Side-chain replacements in a minibinder against a DUF995 domain-containing protein

The binder covers a largely hydrophobic patch of β-sheet and its bordering loops on a DUF995 domain-containing protein from Gammaproteobacteria. All structures and outcomes here come from computation rather than measurement.

Target sequence: MSTRCRKRPGKNSCVLVFLLLAPLAAAQPENAVRLSTAAIKQRFADVCDKAEVQDAAGTRASNAWYADGSLVNRWSNGERSGTVTGQWYAEDGMRCVVILSGLPGAEGKKRCGPVYRVGADYFSINPDGSVHGIHRLTPMDEQGSNCAD

Starting minibinder: MLSEEEKKELLEFVKQMLKEYKKNKKDGTYILKLANGRAFLFDLDPDSSIQYVSNSGGITVDLEPDEDDDDTFILRIKSKNSLETFRIKIS

A model of the two together, with the target as the first chain:
Amino acid sequence: MSTRCRKRPGKNSCVLVFLLLAPLAAAQPENAVRLSTAAIKQRFADVCDKAEVQDAAGTRASNAWYADGSLVNRWSNGERSGTVTGQWYAEDGMRCVVILSGLPGAEGKKRCGPVYRVGADYFSINPDGSVHGIHRLTPMDEQGSNCAD
Amino acid sequence: MLSEEEKKELLEFVKQMLKEYKKNKKDGTYILKLANGRAFLFDLDPDSSIQYVSNSGGITVDLEPDEDDDDTFILRIKSKNSLETFRIKIS
Repeated sequence: MSTRCRKRPGKNSCVLVFLLLAPLAAAQPENAVRLSTAAIKQRFADVCDKAEVQDAAGTRASNAWYADGSLVNRWSNGERSGTVTGQWYAEDGMRCVVILSGLPGAEGKKRCGPVYRVGADYFSINPDGSVHGIHRLTPMDEQGSNCAD
Repeated sequence: MLSEEEKKELLEFVKQMLKEYKKNKKDGTYILKLANGRAFLFDLDPDSSIQYVSNSGGITVDLEPDEDDDDTFILRIKSKNSLETFRIKIS
């Protein structure tokens, strides 16, 4: 005969409720929070950024955003890869990037757009209002090595 | 092209978004991230006849109200060589 589990004061035995997650496949609408200029400056200072670019190729990028305004973008789409360098700053509620190298035809060009947050994800926006990229941000470690992946 | 599962996610999201929008009558920005990582932005305006175009990776999602029924919206999903049209009734 199996005995029921007995509980004692000071010993927690609450069985974890094993409600198997019904997959909550239905998206729950949630307002996105637009970042202010100050929030962009703070959130992108000295961070590693794993980005999913919203292009047809499914480009992924590992970005290093430095507090001094420098940017290194290492991208891959499974067939090609490359490195883009640039400078960034925030103004007027937008993140702005100026390309310095690695993107022929775009060097010296500026691109600005708002940044939104939903939960742990950040979304950069193209000039036409579409989503440019999805970003997961982590602080740089001491050597910045966590940005190299 | 969106998969059948991605289309189901998109349709359900848009339906719930529109219900909340009409209930609260507030502007707001909504971002849907599909399970495969594709994202669409919808920027709702309380005073507009709603017409949106959202784009991700060569897929365009267009949303507009039905001319004859205030509770029906027409969603169009356009990709390279296809156009799919769905009616979304929110009541």

Initially, binder F13, Q16 and M17 in helix 1 gather around target P29. In strand 1, binder T29 pairs with the backbone of target A32, Y30 lies along target P29, E30 and N31, and I31 meets target A32, Y116 and F123. Binder K33 forms a salt bridge with target D121. In strand 2, binder A39 and L41 cover more of the patch, while binder G37, A39, S56 and G57 hydrogen-bond to target Q54.

When F13V/A39I is introduced into the starting design, predicted binding declines sharply. The smaller valine only grazes target P29, and the isoleucine loses alanine's backbone hydrogen bond to target Q54 and its contact with target F123. The binder shifts and its K33 salt bridge breaks. A branched side chain may crowd position 39, although either replacement could be responsible.

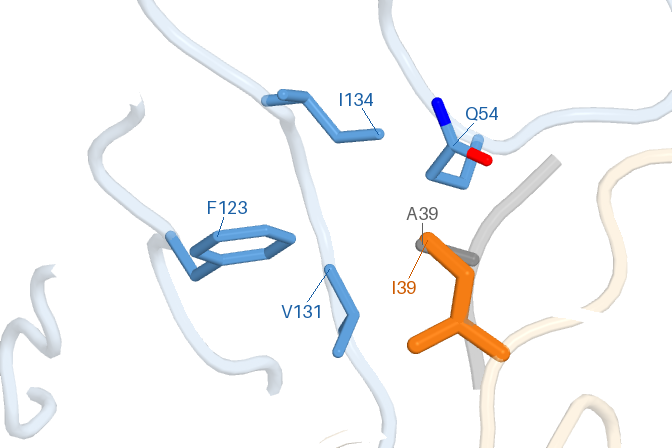
A39I beside target Q54, F123, V131 and I134, with the old side chain gray, the new one orange and target residues blue. These views use one predicted model apiece and draw its polar contacts as dashes; the text goes by what most predictions agree on, which may be fewer bonds.

In the computational screen, Y30E/S56D is predicted to weaken binding greatly. Glutamate hydrogen-bonds to the backbone of target E30 and N31 but gives up the ring's packing along that loop. In strand 3, aspartate loses serine's hydrogen bond to target Q54. Both new acids sit near acidic target residues, E30 and D55, which may add repulsion.

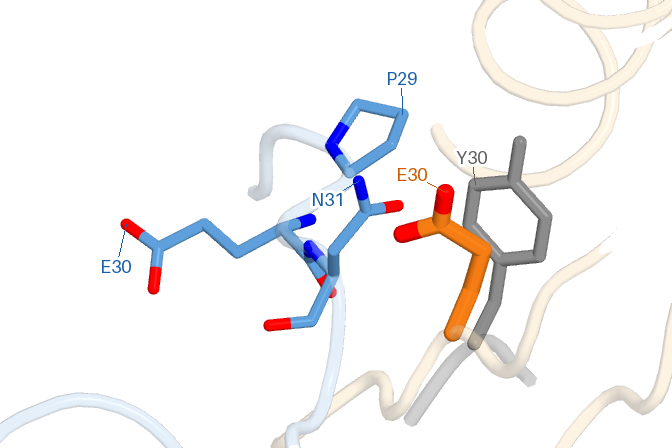
Y30E beside target P29, E30 and N31.

As far as predicted binding goes, G28E/G57M is neutral, and the starting design is retained. Both positions lie in binder loops. Glutamate gains a hydrogen bond to target N31, while methionine trades glycine's backbone bond with target Q54 for packing against target Q54 and D55. The gains and the loss may roughly cancel.

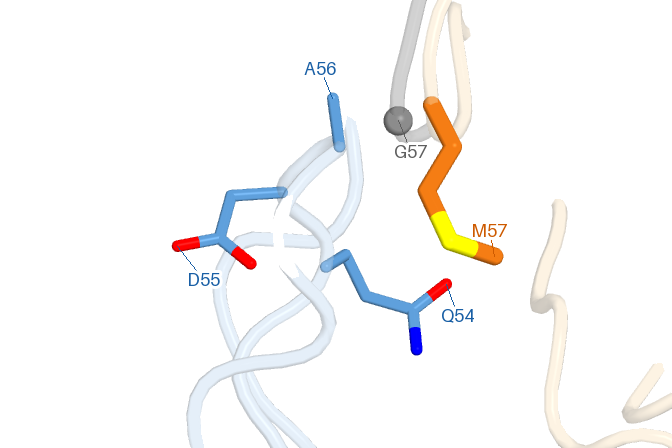
G57M beside target Q54, D55 and A56.

For the Q16I/S56H candidate, modelled affinity stays about level, and neither replacement is kept. Isoleucine rests on target P29 as glutamine did. Histidine lies against target Q54 and D55 in place of serine's hydrogen bond, and binder A39 loses contact with target F123. The serine's bond thus appears replaceable, at least in this pairing.

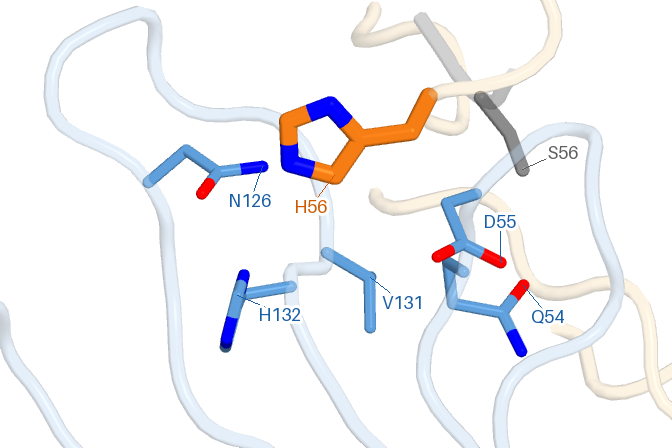
S56H near target Q54, D55 and H132, with the old binder laid onto the new pose.

With T29I/Y30M introduced, predicted binding improves, making this the best design so far. Isoleucine keeps the backbone pairing with target A32 and the contact with target Y116, and now also packs against that alanine. It is β-branched like threonine but nonpolar, which plausibly suits a strand facing hydrophobic residues. Methionine holds target E30 and N31 but loses target P29, whose backbone gains a hydrogen bond from binder K26. The two contributions cannot be separated.

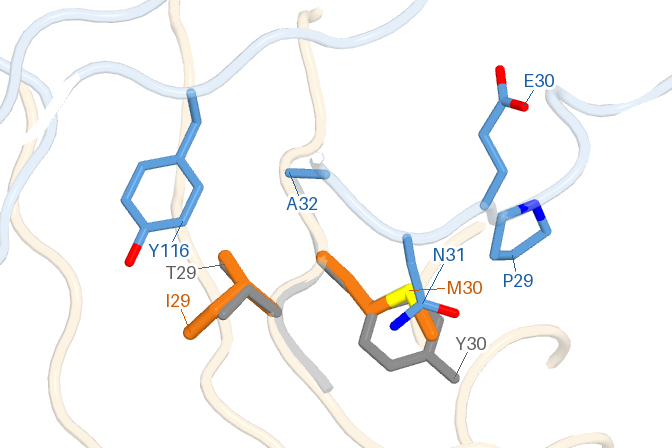
T29I/Y30M beside target P29, E30, N31, A32 and Y116.

Adding M30F/S48G is predicted to strengthen binding further, and both replacements join the best design so far. Phenylalanine restores contact with target P29 while still covering target E30 and N31. Binder position 48, in strand 3, has no lasting target contact before or after. Aromatic rings fit well against proline, so phenylalanine is the likelier contributor, though it is not tested alone.

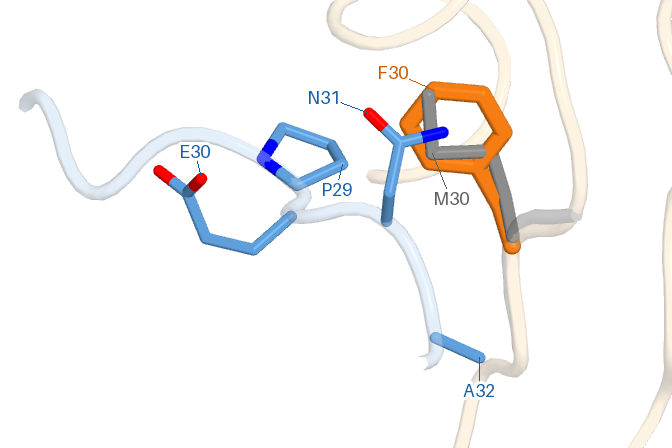
M30F beside target P29, E30, N31 and A32.

For predicted binding, L41K/L83E is strongly detrimental. Binder L41 lightly touches target I125, G129 and V131, whereas binder L83, in strand 6, has no persistent contact. The candidate cannot be placed reliably on the target, so its contacts are unknown. A charge beside the nonpolar patch may be costly, and losing either leucine could disturb the binder's fold.

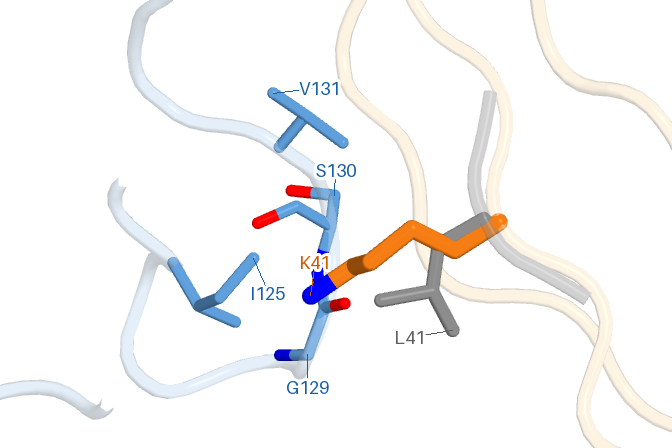
L41K laid onto the earlier design's pose, near target I125, G129, S130 and V131.

For E20Q/L41K, computed affinity falls far below that of the best design so far. Binder E20, in helix 1, only brushes target Q28 beforehand, and again no dependable pose emerges. The shared L41K is the natural suspect, suggesting that this part of strand 2 tolerates lysine poorly.

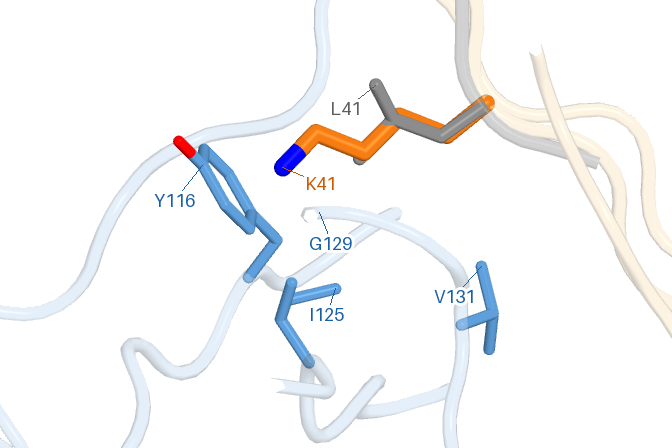
L41K laid onto the earlier design's pose, near target Y116, I125, G129 and V131.

When F30E/R38E is introduced, predicted binding declines steeply. The ring's packing along the target loop gives way to a hydrogen bond to the backbone of target E30, while binder position 38 stays in marginal contact with target Q54. The binder moves, and its K26 and D27 lose their hydrogen bonds to target P29 and N31. As with Y30E, a polar bond seems a poor substitute for the ring.

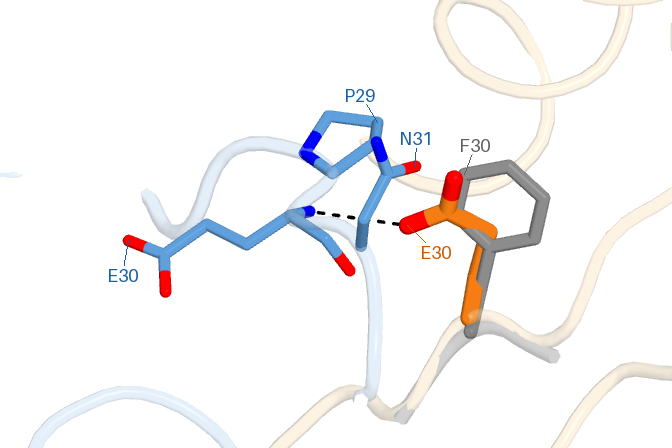
F30E beside target P29, E30 and N31, with the old binder laid onto the new pose.

The screen predicts weaker binding for Q16H/E20V. In helix 1, histidine maintains the contact with target P29, and valine skims that proline instead of target Q28. Binder K26 loses its hydrogen bond to the target backbone, but these small changes do not clearly explain the decline.

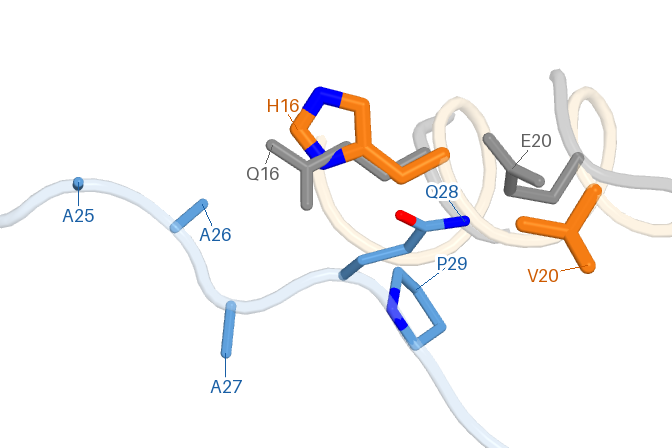
Q16H/E20V beside target A27, Q28 and P29.

In terms of modelled binding, Q16R/K26F is highly detrimental. Arginine stays against target P29 and adds a hydrogen bond to the backbone of target A27. Phenylalanine cannot reproduce lysine's bond to target P29 and finds no stable contact, and neighbouring binder D27 loses its bond to target N31. Loosening this binder loop may outweigh the arginine's gain.

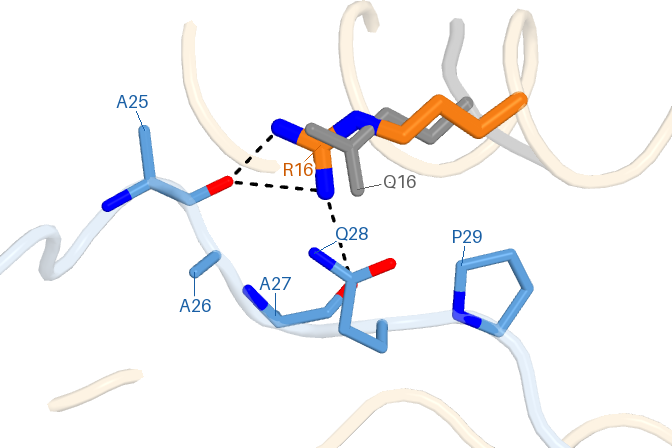
Q16R beside target A27, Q28 and P29.

For L41V/N55S, expected affinity stays about level, and the pair is not carried forward. Valine remains in light contact around target I125 and V131, and serine in strand 3 grazes target S130 and V131 as asparagine did. Binder K33 gains contact with target F123. Set against the lysine candidates, this suggests that nonpolar character matters more than exact size at position 41.

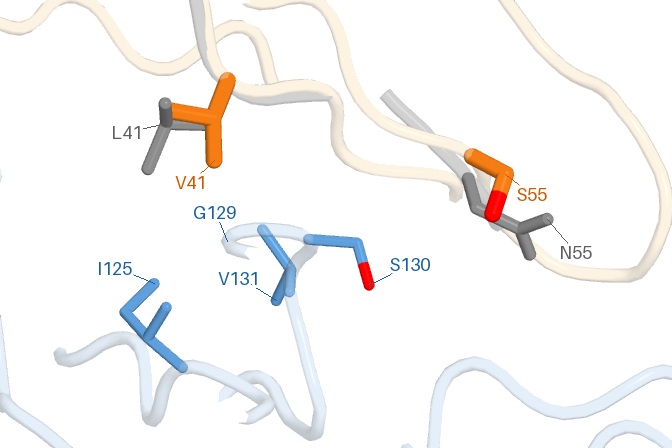
L41V/N55S beside target I125, G129, S130 and V131.

When E20D/F30H enters the best design so far, predicted binding declines. Aspartate stays peripheral, just reaching target P29. Histidine retains packing with target N31 alone, losing target P29 and E30. Its smaller, more polar ring probably covers the loop less well than phenylalanine.

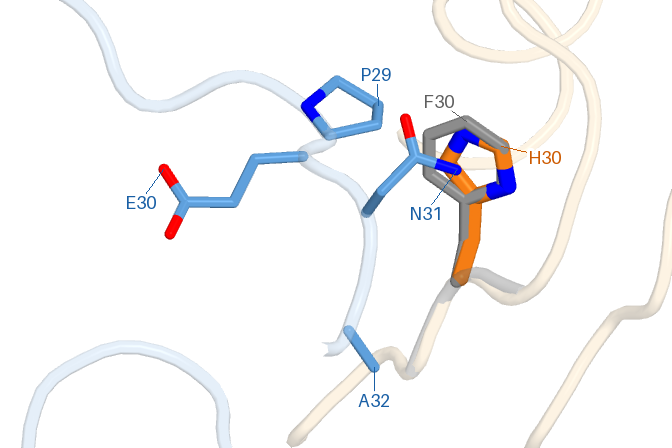
F30H beside target P29, E30, N31 and A32.

F13M/I31L is predicted to weaken binding substantially. Methionine contacts target A27 rather than P29. Leucine exchanges target Y116 for V118 and gains a backbone bond with target E30, while binder K26 loses its hydrogen bond. Binder K33 no longer sits near the like charge of target R136, but this brings no rescue. Both replacements remain hydrophobic, so shape probably matters at one or both sites.

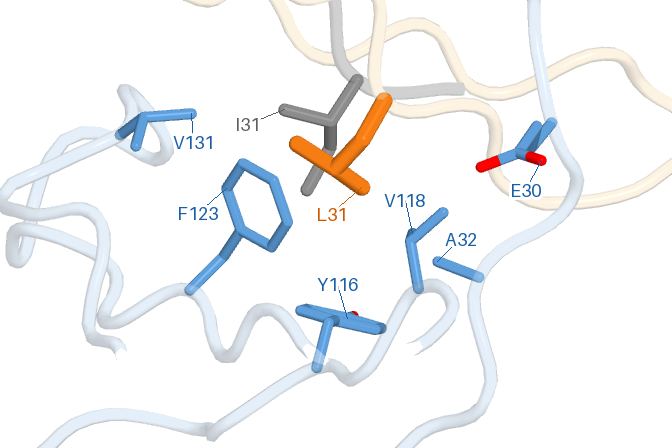
I31L beside target E30, A32, Y116, V118 and F123.

As far as computed binding goes, D27Q/F30G is severely detrimental. Glutamine loses the backbone hydrogen bond to target N31, and glycine leaves no side chain to cover the target loop. The binder settles differently, with its I31 reaching target V118 and its L41 reaching target Y116. The result again fits a need for bulk at binder position 30.

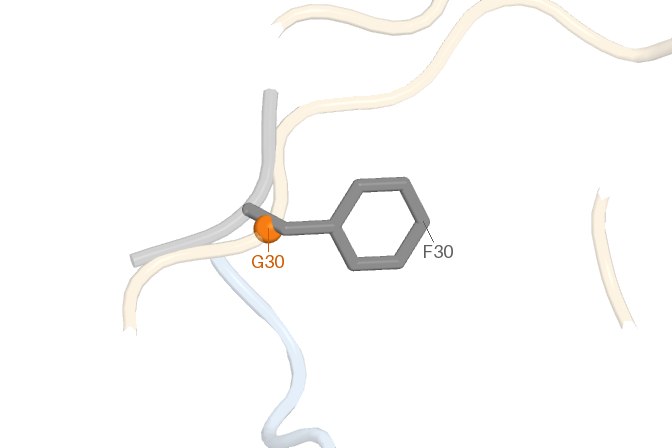
F30G with the old binder laid onto the new pose and no target residue close enough to be drawn.

For K26E/S56P, predicted affinity falls. Glutamate cannot donate lysine's hydrogen bond to the backbone of target P29. Proline rests against target S130 but forfeits serine's bond to target Q54, and adjacent binder G57 loses its own bond to that glutamine. Proline's restricted backbone may distort the end of strand 3.

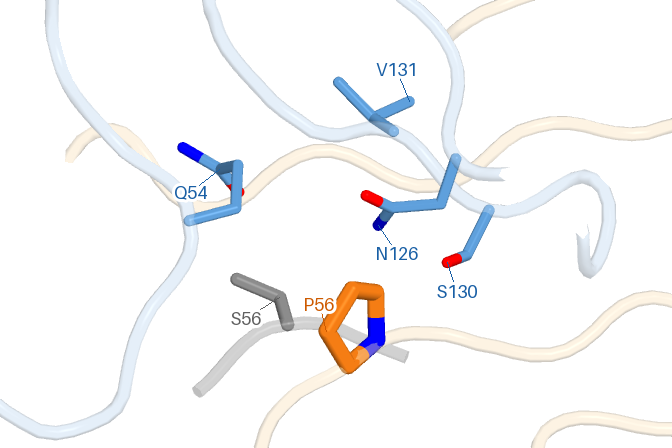
S56P beside target Q54, N126, S130 and V131.

On introducing E20L/N55V, modelled binding holds about steady, and the best design so far is unchanged. Leucine settles against target P29, while valine remains at the fringe of target S130 and V131. Binder K26 loses its hydrogen bond here too, so that bond is either dispensable or offset by the new packing.

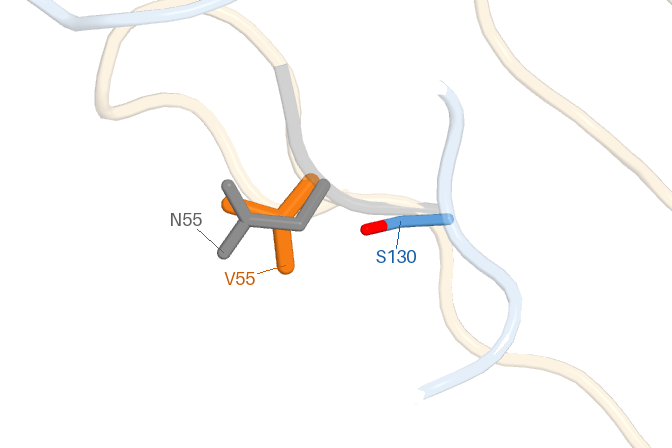
N55V beside target S130.

The screen predicts much weaker binding for I29W/G37L. Beforehand, binder I29 fits against target A32 and Y116, and the backbone of binder G37 bonds to target Q54. No trustworthy pose is obtained for the candidate. Both replacements add considerable bulk, so crowding is plausible, but there are no contacts to confirm it.

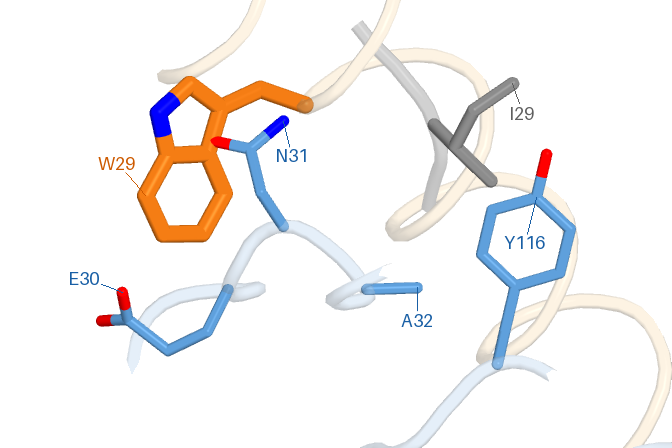
I29W laid onto the earlier design's pose, near target E30, N31, A32 and Y116.

The best design overall carries T29I/Y30F/S48G relative to the start. It is predicted to bind far better, and its interface is modelled with confidence.

Final sequence: MLSEEEKKELLEFVKQMLKEYKKNKKDGIFILKLANGRAFLFDLDPDGSIQYVSNSGGITVDLEPDEDDDDTFILRIKSKNSLETFRIKIS

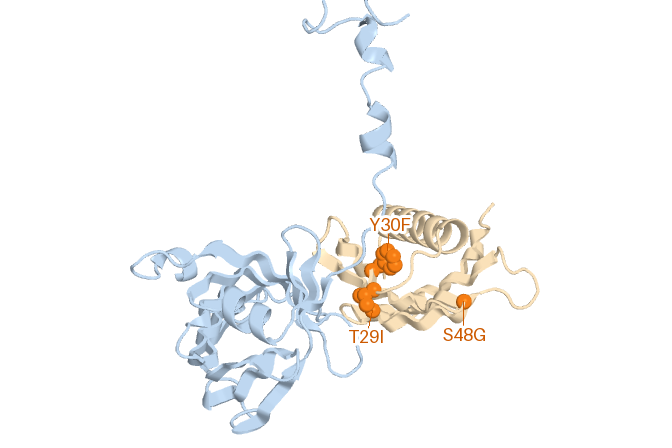
The final complex, with the target pale blue, the binder pale orange and side chains that differ from the start as orange spheres.

The predictions favor a binder whose first strand carries the interface, with isoleucine at 29 against target A32 and Y116, phenylalanine at 30 along target P29, E30 and N31, and isoleucine at 31 against target Y116 and F123. In support, the favored design keeps binder F13 on target P29, binder K33 paired with target D121, small residues at binder 37 and 39 beside target Q54, and a nonpolar residue at binder 41. Binder positions 16, 20, 28 and 55–57 accept some replacements without predicted gain. Because replacements come in pairs, individual assignments remain inferences. With that limit, the predictions argue against glutamate, histidine or glycine at binder 30, lysine at 41, proline at 56, much more bulk at 29, 37 or 39, reshaping 13 and 31, and detaching the binder's K26–D27 loop from the target.